# Mutating a nanobody against delta-aminolevulinic acid dehydratase

Our target was delta-aminolevulinic acid dehydratase, an enzyme in the pathway to heme and other tetrapyrroles. Its binding site spanned helices, strands and loops, mixing tyrosines and aliphatic side chains with several lysines.

Here is the target: MAQANYKEALLEAQLDEDEGADILMVKPAMPYLDIIKGLKDQSNLPIAAYHVSGEYAMLKAAAMNGWLDEKAVVLEALMSIRRAGASVILTYYAKQAAKWLQE

And here is the starting nanobody: QVQLVQSGGGLVQAGGSLRLSCAASVRSSSVDLMGWYRQAPGKQRELVADILSSGSAFYADSGKGRFTISRDNAKNTVYLQMNRLKPEDTAVYYCHAILERRWLIEAWGQGTQVTVSS

Structure prediction before any mutation:
């Protein structure tokens, strides 16, 4: 999908909704928080955001090098996606995040 | 549905080595994340290592420097080479996979006992 054009993304989502989609998907998540927000403002459908394997790898690598606190940056990323308007987040951190949120 | 079939494991003396294998029963060539968890008696299941289809591998501190994770994408199989094993590595080891269909699908292997005797 072409990722550079905000208006094109919103049009594509509207066409999907007109064709009977029951959920809208944004992939990857962090580079497109503005798209998630735009879709949330435009549509009543739930928005799913996919925190993809490359985004997982970036956070893991930074944490493994000791540059960032893994728990802090992962929860910050997930909160940013939810605050932008996603009601569903697909993430390879799901199990670990669930544990962190219970602490 | 995805089935993960594990092999390997068993009893080994401290300082020894074991290799665990886990094959995913899928037709897809893109199992996104594969990895290994372990659970010792009375403890929570913990990550040991995982590896992306790109080959990027990530290790928990407990096995770092001693364990090596690898995968064969053509066979949808993940391996864990465990060297210089210690009694504290004794646990049930579980294969784990996450793959994308329409959504993310999580699967677990049956578990295999690894026992390291002193």
């Amino acid at each position: 999908m072409a990722q550079a054009n905000y208006k094109e993304a919103l049009l594509e989502a509207q066409l999907d909704e007109d064709e009977g989609a029951d959920i809208l998907m944004v992939k990857p998540a962090m580079p497109y928080l503005d798209i998630i927000k735009g879709l949330k403002d435009q549509s009543n459908l739930p928005i799913a955001a996919y925190h993809v394997s490359g985004e997982y790898a970036m956070l893991k690598a930074a944490a493994m090098n000791g540059w960032l606190d893994e728990k802090a940056v992962v929860l910050e990323a997930l909160m940013s996606i939810r605050r932008a308007g996603a009601s569903v987040i697909l993430t390879y951190y799901a199990k670990q995040a669930a544990k962190w949120l219970q602490e | 549905q995805v089935q993960l079939v594990q092999s390997g494991g068993g009893l080994v003396q401290a300082g020894g080595s074991l290799r665990l294998s886990c094959a995913a029963s899928v037709r897809s060539s893109s199992v996104d994340l594969m990895g290994w968890y372990r659970q010792a008696p009375g403890k929570q299941r913990e990550l040991v290592a995982d590896i992306l289809s790109s080959g990027s591998a990530f290790y928990a501190d407990s096995g770092k420097g001693r364990f090596t994770i690898s995968r064969d994408n053509a066979k949808n199989t993940v391996y864990l080479q465990m060297n210089r094993l210690k009694p504290e590595d004794t646990a049930v080891y579980y294969c784990h996979a996450i793959l994308e269909r329409r959504w993310l699908i999580e699967a677990w292997g049956q578990g295999t006992q690894v026992t390291v005797s002193s």

Every structure and binding effect you will meet was computed, and none was measured. Numbering runs sequentially along each chain, without an antibody scheme. Each mutant was compared with the best design so far, which I'll call the parent sequence.

## 1. Asp32 to Leu

We began in the binder's CDR1, changing Asp32 to Leu. The aspartate had rested against target Tyr92 and hydrogen-bonded to it. The result was a large predicted loss, and the mutant could not be placed reliably. Leucine's side chain cannot hydrogen-bond, so this spot probably needed polarity.

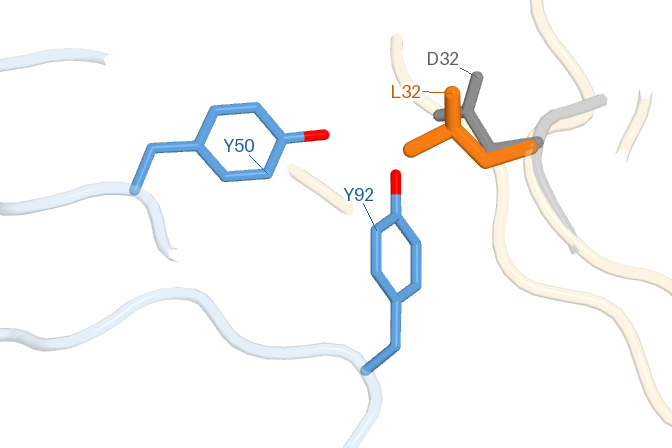
Asp32 to Leu on the parent's pose, near target Tyr50 and Tyr92, with the old side chain gray, the new one orange and target residues blue. Here and below, any dashes link polar atoms that lie close in one sampled model; the text counts only contacts that most of the models share.

## 2. Ile98 to Glu

Next came Ile98 to Glu in CDR3, where the isoleucine also leaned on target Tyr92. This mutant underperformed badly in silico, with no trustworthy binding mode. In these surroundings, a charge may have been a poor substitute for hydrocarbon beside the ring.

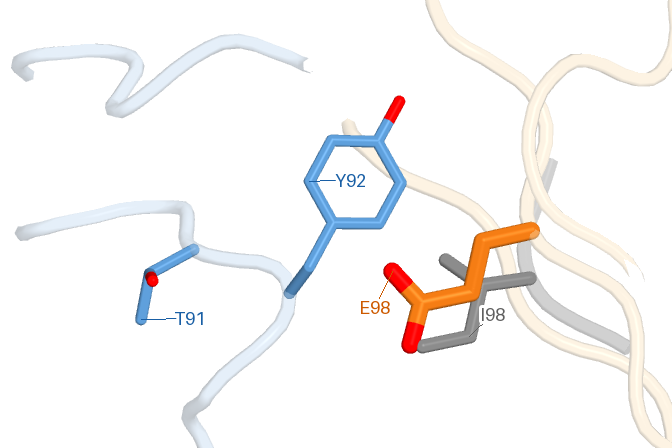
Ile98 to Glu, with target Thr91 and Tyr92.

## 3. Leu33 to Lys

Binder Leu33 lay against target Tyr56 and Tyr92. Changing Leu33 to Lys brought a steep predicted loss and left the pose uncertain. Perhaps nothing in this sequence compensated for drawing a positive charge out of water.

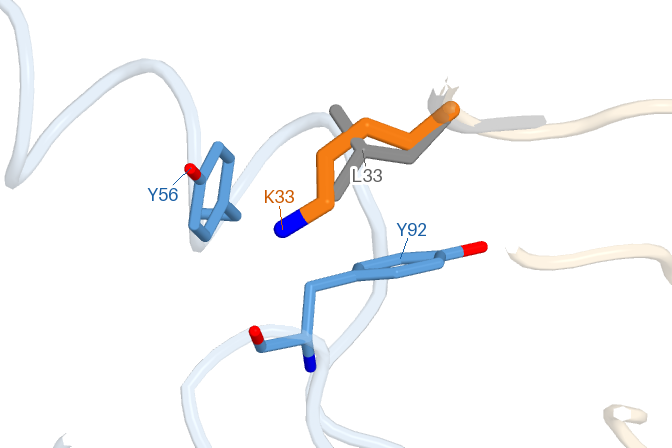
Leu33 to Lys on the parent's pose, with target Tyr56 and Tyr92.

## 4. Phe58 to Leu

In CDR2, Phe58 to Leu replaced a ring that covered Tyr56, Ala57, Lys60 and Met64 on a target helix. The mutant strongly underperformed in silico, so the starting design remained the parent sequence. No dependable pose emerged; leucine was plausibly too small to span that surface.

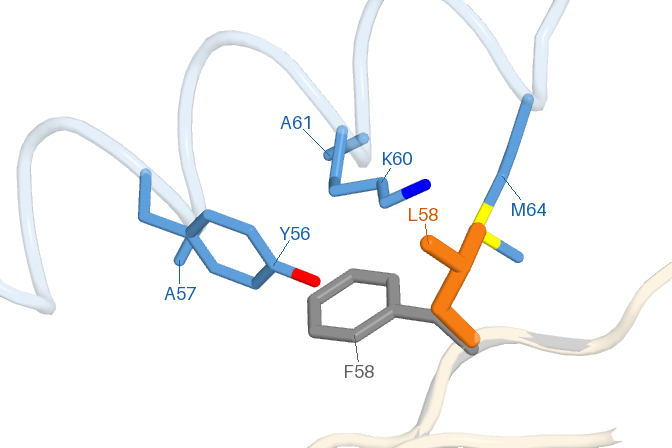
Phe58 to Leu on the parent's pose, with target Tyr56, Ala57, Lys60, Ala61 and Met64.

## 5. Val31 to Asp, Ser56 to Ile and Ile98 to Glu

This mutant combined Val31 to Asp, Ser56 to Ile and Ile98 to Glu. Of the old residues, only Ile98 had a steady partner, target Tyr92. Together they gave a predicted gain, and all three were carried forward.

Asp31 formed a salt bridge with target Lys27, hydrogen-bonded to the side chain and backbone of target Ser53, and used its own backbone to bond with target Tyr92. Glu98 still lay against Tyr92, while Ile56 found no lasting partner. Hydrogen bonds from binder Asp32 to Tyr92 and binder Glu100 to target Tyr50 disappeared. Asp31's network is a tempting explanation, but no mutant isolated it. Notice that Glu98, costly alone, was acceptable in company.

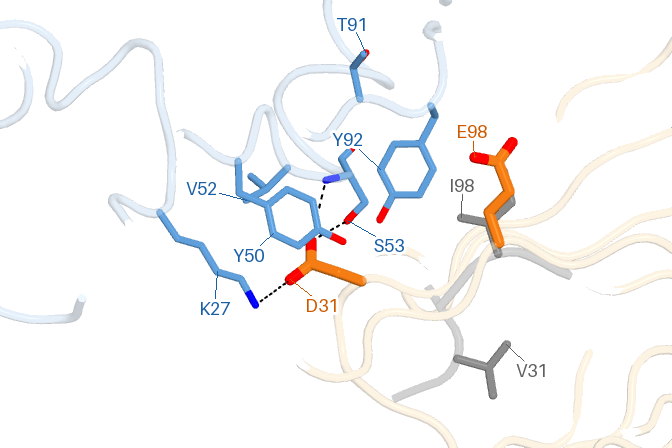
Val31 to Asp and Ile98 to Glu, with the old binder laid onto the new pose, near target Lys27, Tyr50, Ser53 and Tyr92.

## 6. Leu52 to Gln

Leu52 to Gln altered a CDR2 residue that sat against target Ser53. The predicted loss was severe, and the mutation was dropped. With no reliable complex to inspect, I can only infer that this position preferred a nonpolar side chain to an amide.

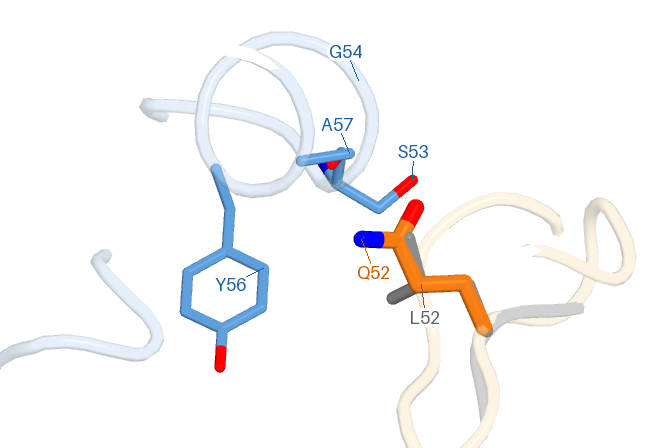
Leu52 to Gln on the parent's pose, with target Ser53, Gly54, Tyr56 and Ala57.

## 7. Leu33 to Lys

Leu33 to Lys came up again, with the leucine still touching target Tyr56 and Tyr92. This time the mutant outperformed the parent sequence in silico and replaced it.

Lysine kept both tyrosine contacts, as its long hydrocarbon stem allows. Binder Asp31 now also reached target Val52, and binder Leu52 reached target Tyr56. Why the reversal? Possibly the recently acquired acids, Asp31 and Glu98, balanced the positive charge.

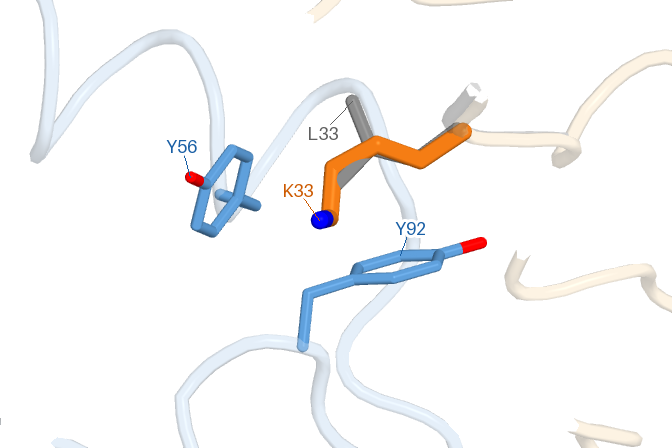
Leu33 to Lys, with target Tyr56 and Tyr92.

## 8. Arg102 to Val

In CDR3, Arg102 only grazed target Ile23, Met25 and Leu90. Changing Arg102 to Val left predicted binding about level, and the parent sequence stayed.

Valine brushed Met25 and Leu90. Binder Ser30 gained a hydrogen bond to target Lys27, while Asp31 traded its salt bridge and its backbone bond to Tyr92 for hydrogen bonds to target Tyr50 and Tyr92. The arginine apparently contributed little.

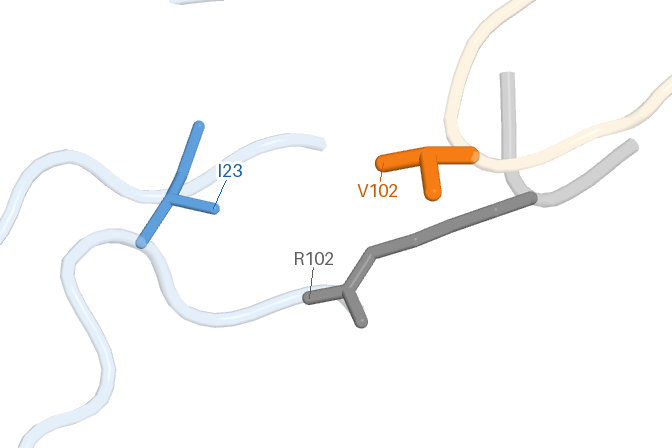
Arg102 to Val, with target Ile23.

## 9. Arg101 to Asp

Next door, Arg101 to Asp reversed the charge of a residue with no persistent target contact. A predicted gain followed, and the mutation was kept.

Asp101 had no regular partner either. Binder Asp31 made the same trade as in the previous mutant and also settled against target Tyr50. Since a similar shift had just been neutral, the contacts don't clearly explain this gain.

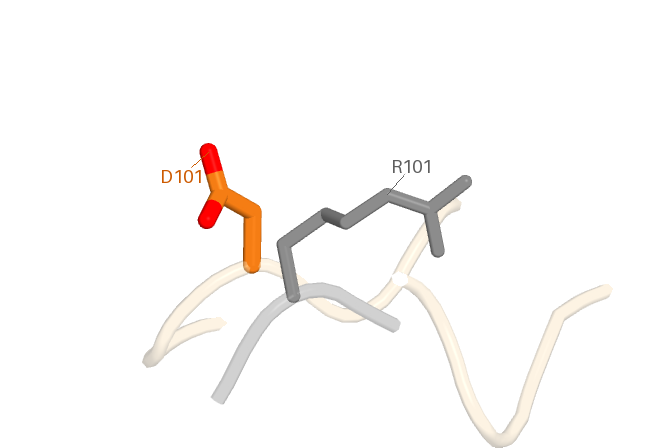
Arg101 to Asp, with no target residue close enough to draw.

## 10. Lys33 to Leu

Lys33 to Leu restored the original residue where lysine lay against target Tyr56 and Tyr92. It underperformed in silico, so lysine stayed. Leucine touched the same two rings, suggesting that the difference lay in charge, which may have suited this more acidic binder.

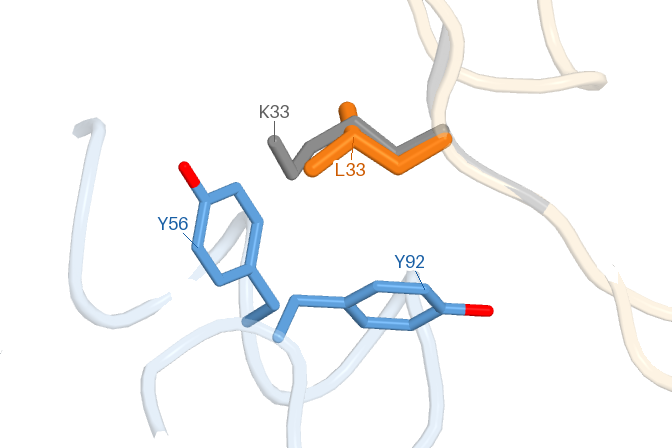
Lys33 to Leu, with target Tyr56 and Tyr92.

## 11. Leu52 to Ile and Ile105 to Gln

Here Leu52 to Ile was paired with Ile105 to Gln. Leu52 had contacted target Ser53, Tyr56 and Ala57, whereas Ile105 had no stable partner. The pair outperformed the parent sequence in silico, and both were retained.

Ile52 kept Ser53 and Tyr56, and Gln105 remained unengaged. Binder Phe58 picked up contact with target Tyr56, while Asp31 stopped packing against target Tyr92. A better fit at 52 or a more polar surface at 105 could have helped; we cannot separate them.

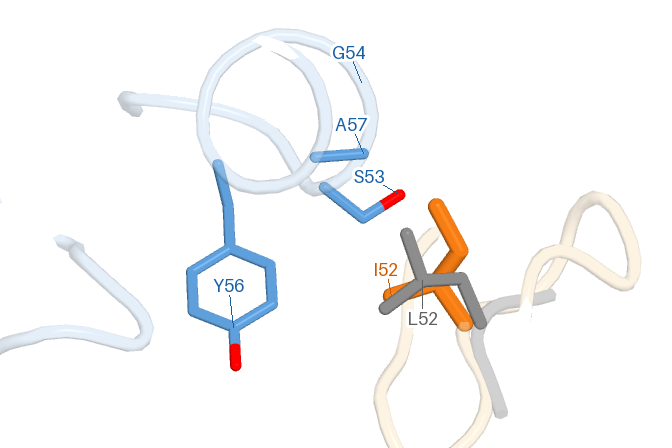
Leu52 to Ile, with target Ser53, Gly54, Tyr56 and Ala57.

## 12. Asp32 to Leu and Lys33 to Trp

Back in CDR1, Asp32 to Leu accompanied Lys33 to Trp. Asp32 had a backbone hydrogen bond to target Tyr92, and Lys33 touched target Tyr56 and Tyr92. A large predicted loss ruled the pair out, and the pose was unresolved. Leu32 had been costly before, and tryptophan may have added crowding.

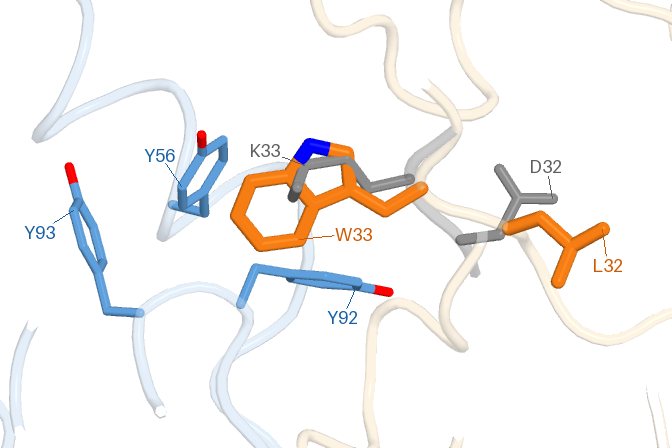
Asp32 to Leu and Lys33 to Trp on the parent's pose, with target Tyr56, Tyr92 and Tyr93.

## 13. Ile56 to Thr

Binder Ile56 had no consistent contact with the target. Ile56 to Thr made essentially no difference in silico and was not adopted. Threonine was equally unengaged, which probably explains the tolerance.

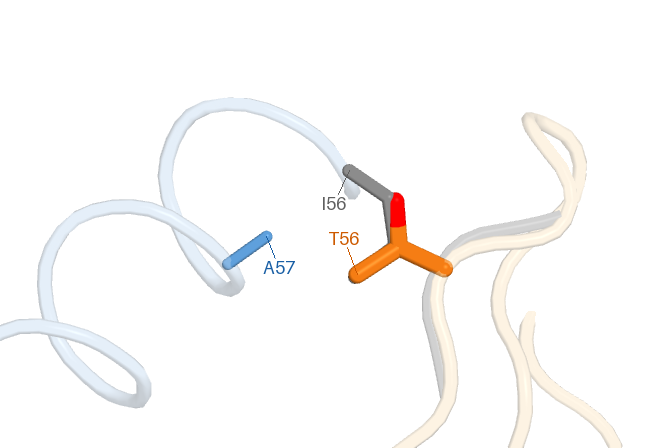
Ile56 to Thr, with target Ala57.

## 14. Lys33 to Ile and Phe58 to Trp

Now consider Lys33 to Ile with Phe58 to Trp. The lysine had met target Tyr56 and Tyr92, and the phenylalanine target Tyr56, Ala57, Lys60, Ala61 and Met64. In silico, the mutant underperformed by a wide margin and was discarded.

Ile33 kept both tyrosines, but Trp58 lost Ala61. Binder Asp31 regained its Lys27 salt bridge and backbone bond to Tyr92, giving up its side-chain bonds to target Tyr50 and Tyr92. Binder Asp32 lost its backbone bond too. Either mutation might have shifted CDR1.

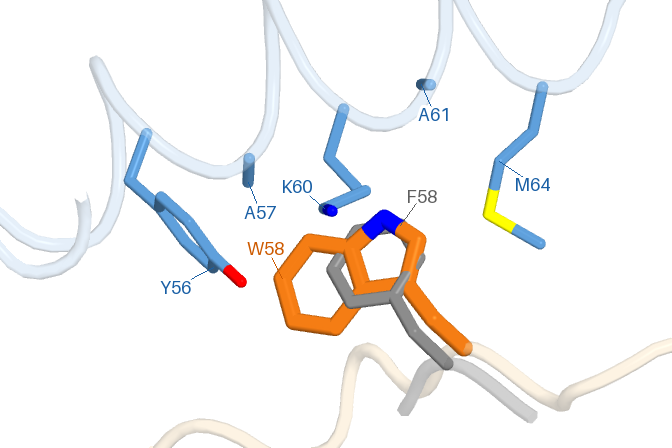
Phe58 to Trp, with target Tyr56, Ala57, Lys60, Ala61 and Met64.

## 15. Asp31 to Ala, Asp50 to Asn and Phe58 to Val

This mutant carried Asp31 to Ala, Asp50 to Asn and Phe58 to Val. Asp31 had hydrogen-bonded to target Tyr50, Ser53 and Tyr92, and Asp50 to target Tyr56, while Phe58 covered the helix. The predicted loss was heavy, and none was kept. No credible pose remained, perhaps because polar anchoring and packing were reduced together, though individual blame is unknown.

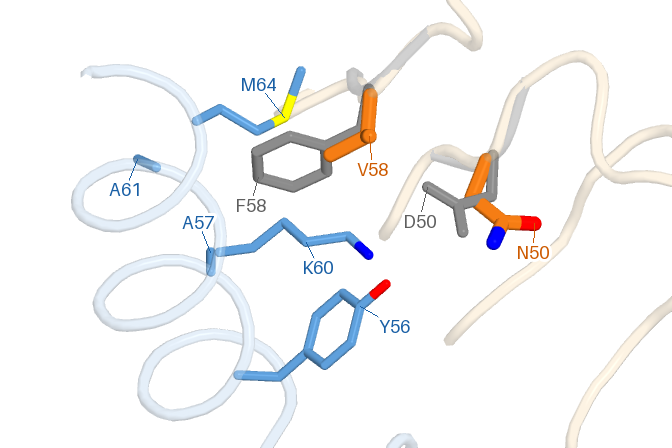
Phe58 to Val and Asp50 to Asn on the parent's pose, with target Tyr56, Ala57, Lys60, Ala61 and Met64.

## 16. Ser53 to Ala and Leu104 to Met

Ser53 to Ala came with Leu104 to Met. The binder's Ser53 had skimmed the target's Ser53, and Leu104 nestled among target Tyr50, Leu90, Thr91 and Tyr92. The outcome was a large predicted loss, leaving the parent sequence in place.

Ala53 made no sustained contact, and Met104 kept every partner except Tyr50. Binder Asp31 also lost Tyr50 and its hydrogen bond to Tyr92, although Glu100 gained target Val52. Leucine's branched shape may have fitted better, but the serine mutation could also have mattered.

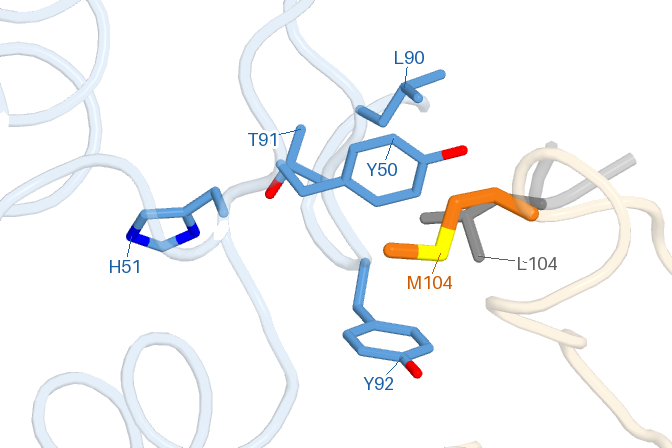
Leu104 to Met, with target Tyr50, His51, Leu90, Thr91 and Tyr92.

## What the predictions favored

The best design was mutant 11, a large predicted gain over the start, with a confidently modelled interface. It carried Val31 to Asp, Leu33 to Lys, Leu52 to Ile, Ser56 to Ile, Ile98 to Glu, Arg101 to Asp and Ile105 to Gln.

Here is its sequence: QVQLVQSGGGLVQAGGSLRLSCAASVRSSSDDKMGWYRQAPGKQRELVADIISSGIAFYADSGKGRFTISRDNAKNTVYLQMNRLKPEDTAVYYCHAELEDRWLQEAWGQGTQVTVSS

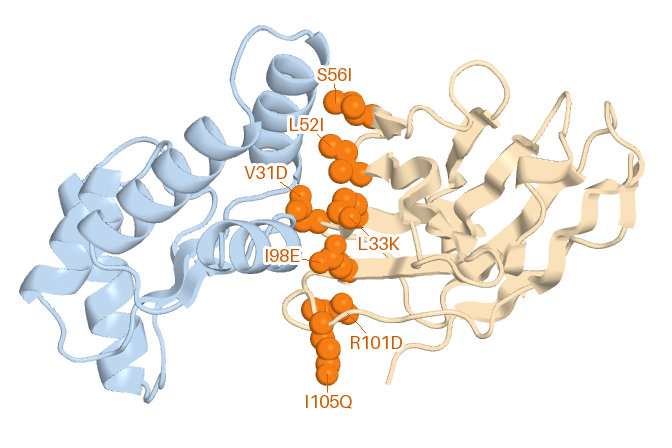
The final complex, with the target pale blue, the binder pale orange and side chains that differ from the start as orange spheres.

So what did this target want? The predictions favored surrounding its Tyr50, Tyr56 and Tyr92 with hydrogen bonds and close packing. On the binder, that meant aspartates at 31, 32 and 50, a branched nonpolar residue at 52, and phenylalanine at 58 along the helix. Lysine was preferred at 33, but only in sequences carrying Asp31 and Glu98.

In CDR3, Trp103 and Leu104 covered the hydrophobic patch around target Leu90, while Glu100 and Glu106 paired with target Lys27 and Lys95, though none of those four was tested alone. Binder positions 56 and 102 tolerated change.

The predictions argued against leucine at 32, glutamine at 52 and a smaller side chain at 58. Tryptophan at 33 or 58 and methionine at 104 were suspect too, though seen only in combinations. Charges near the tyrosines were favored in some backgrounds and penalized in others, so judge each alongside its neighbors.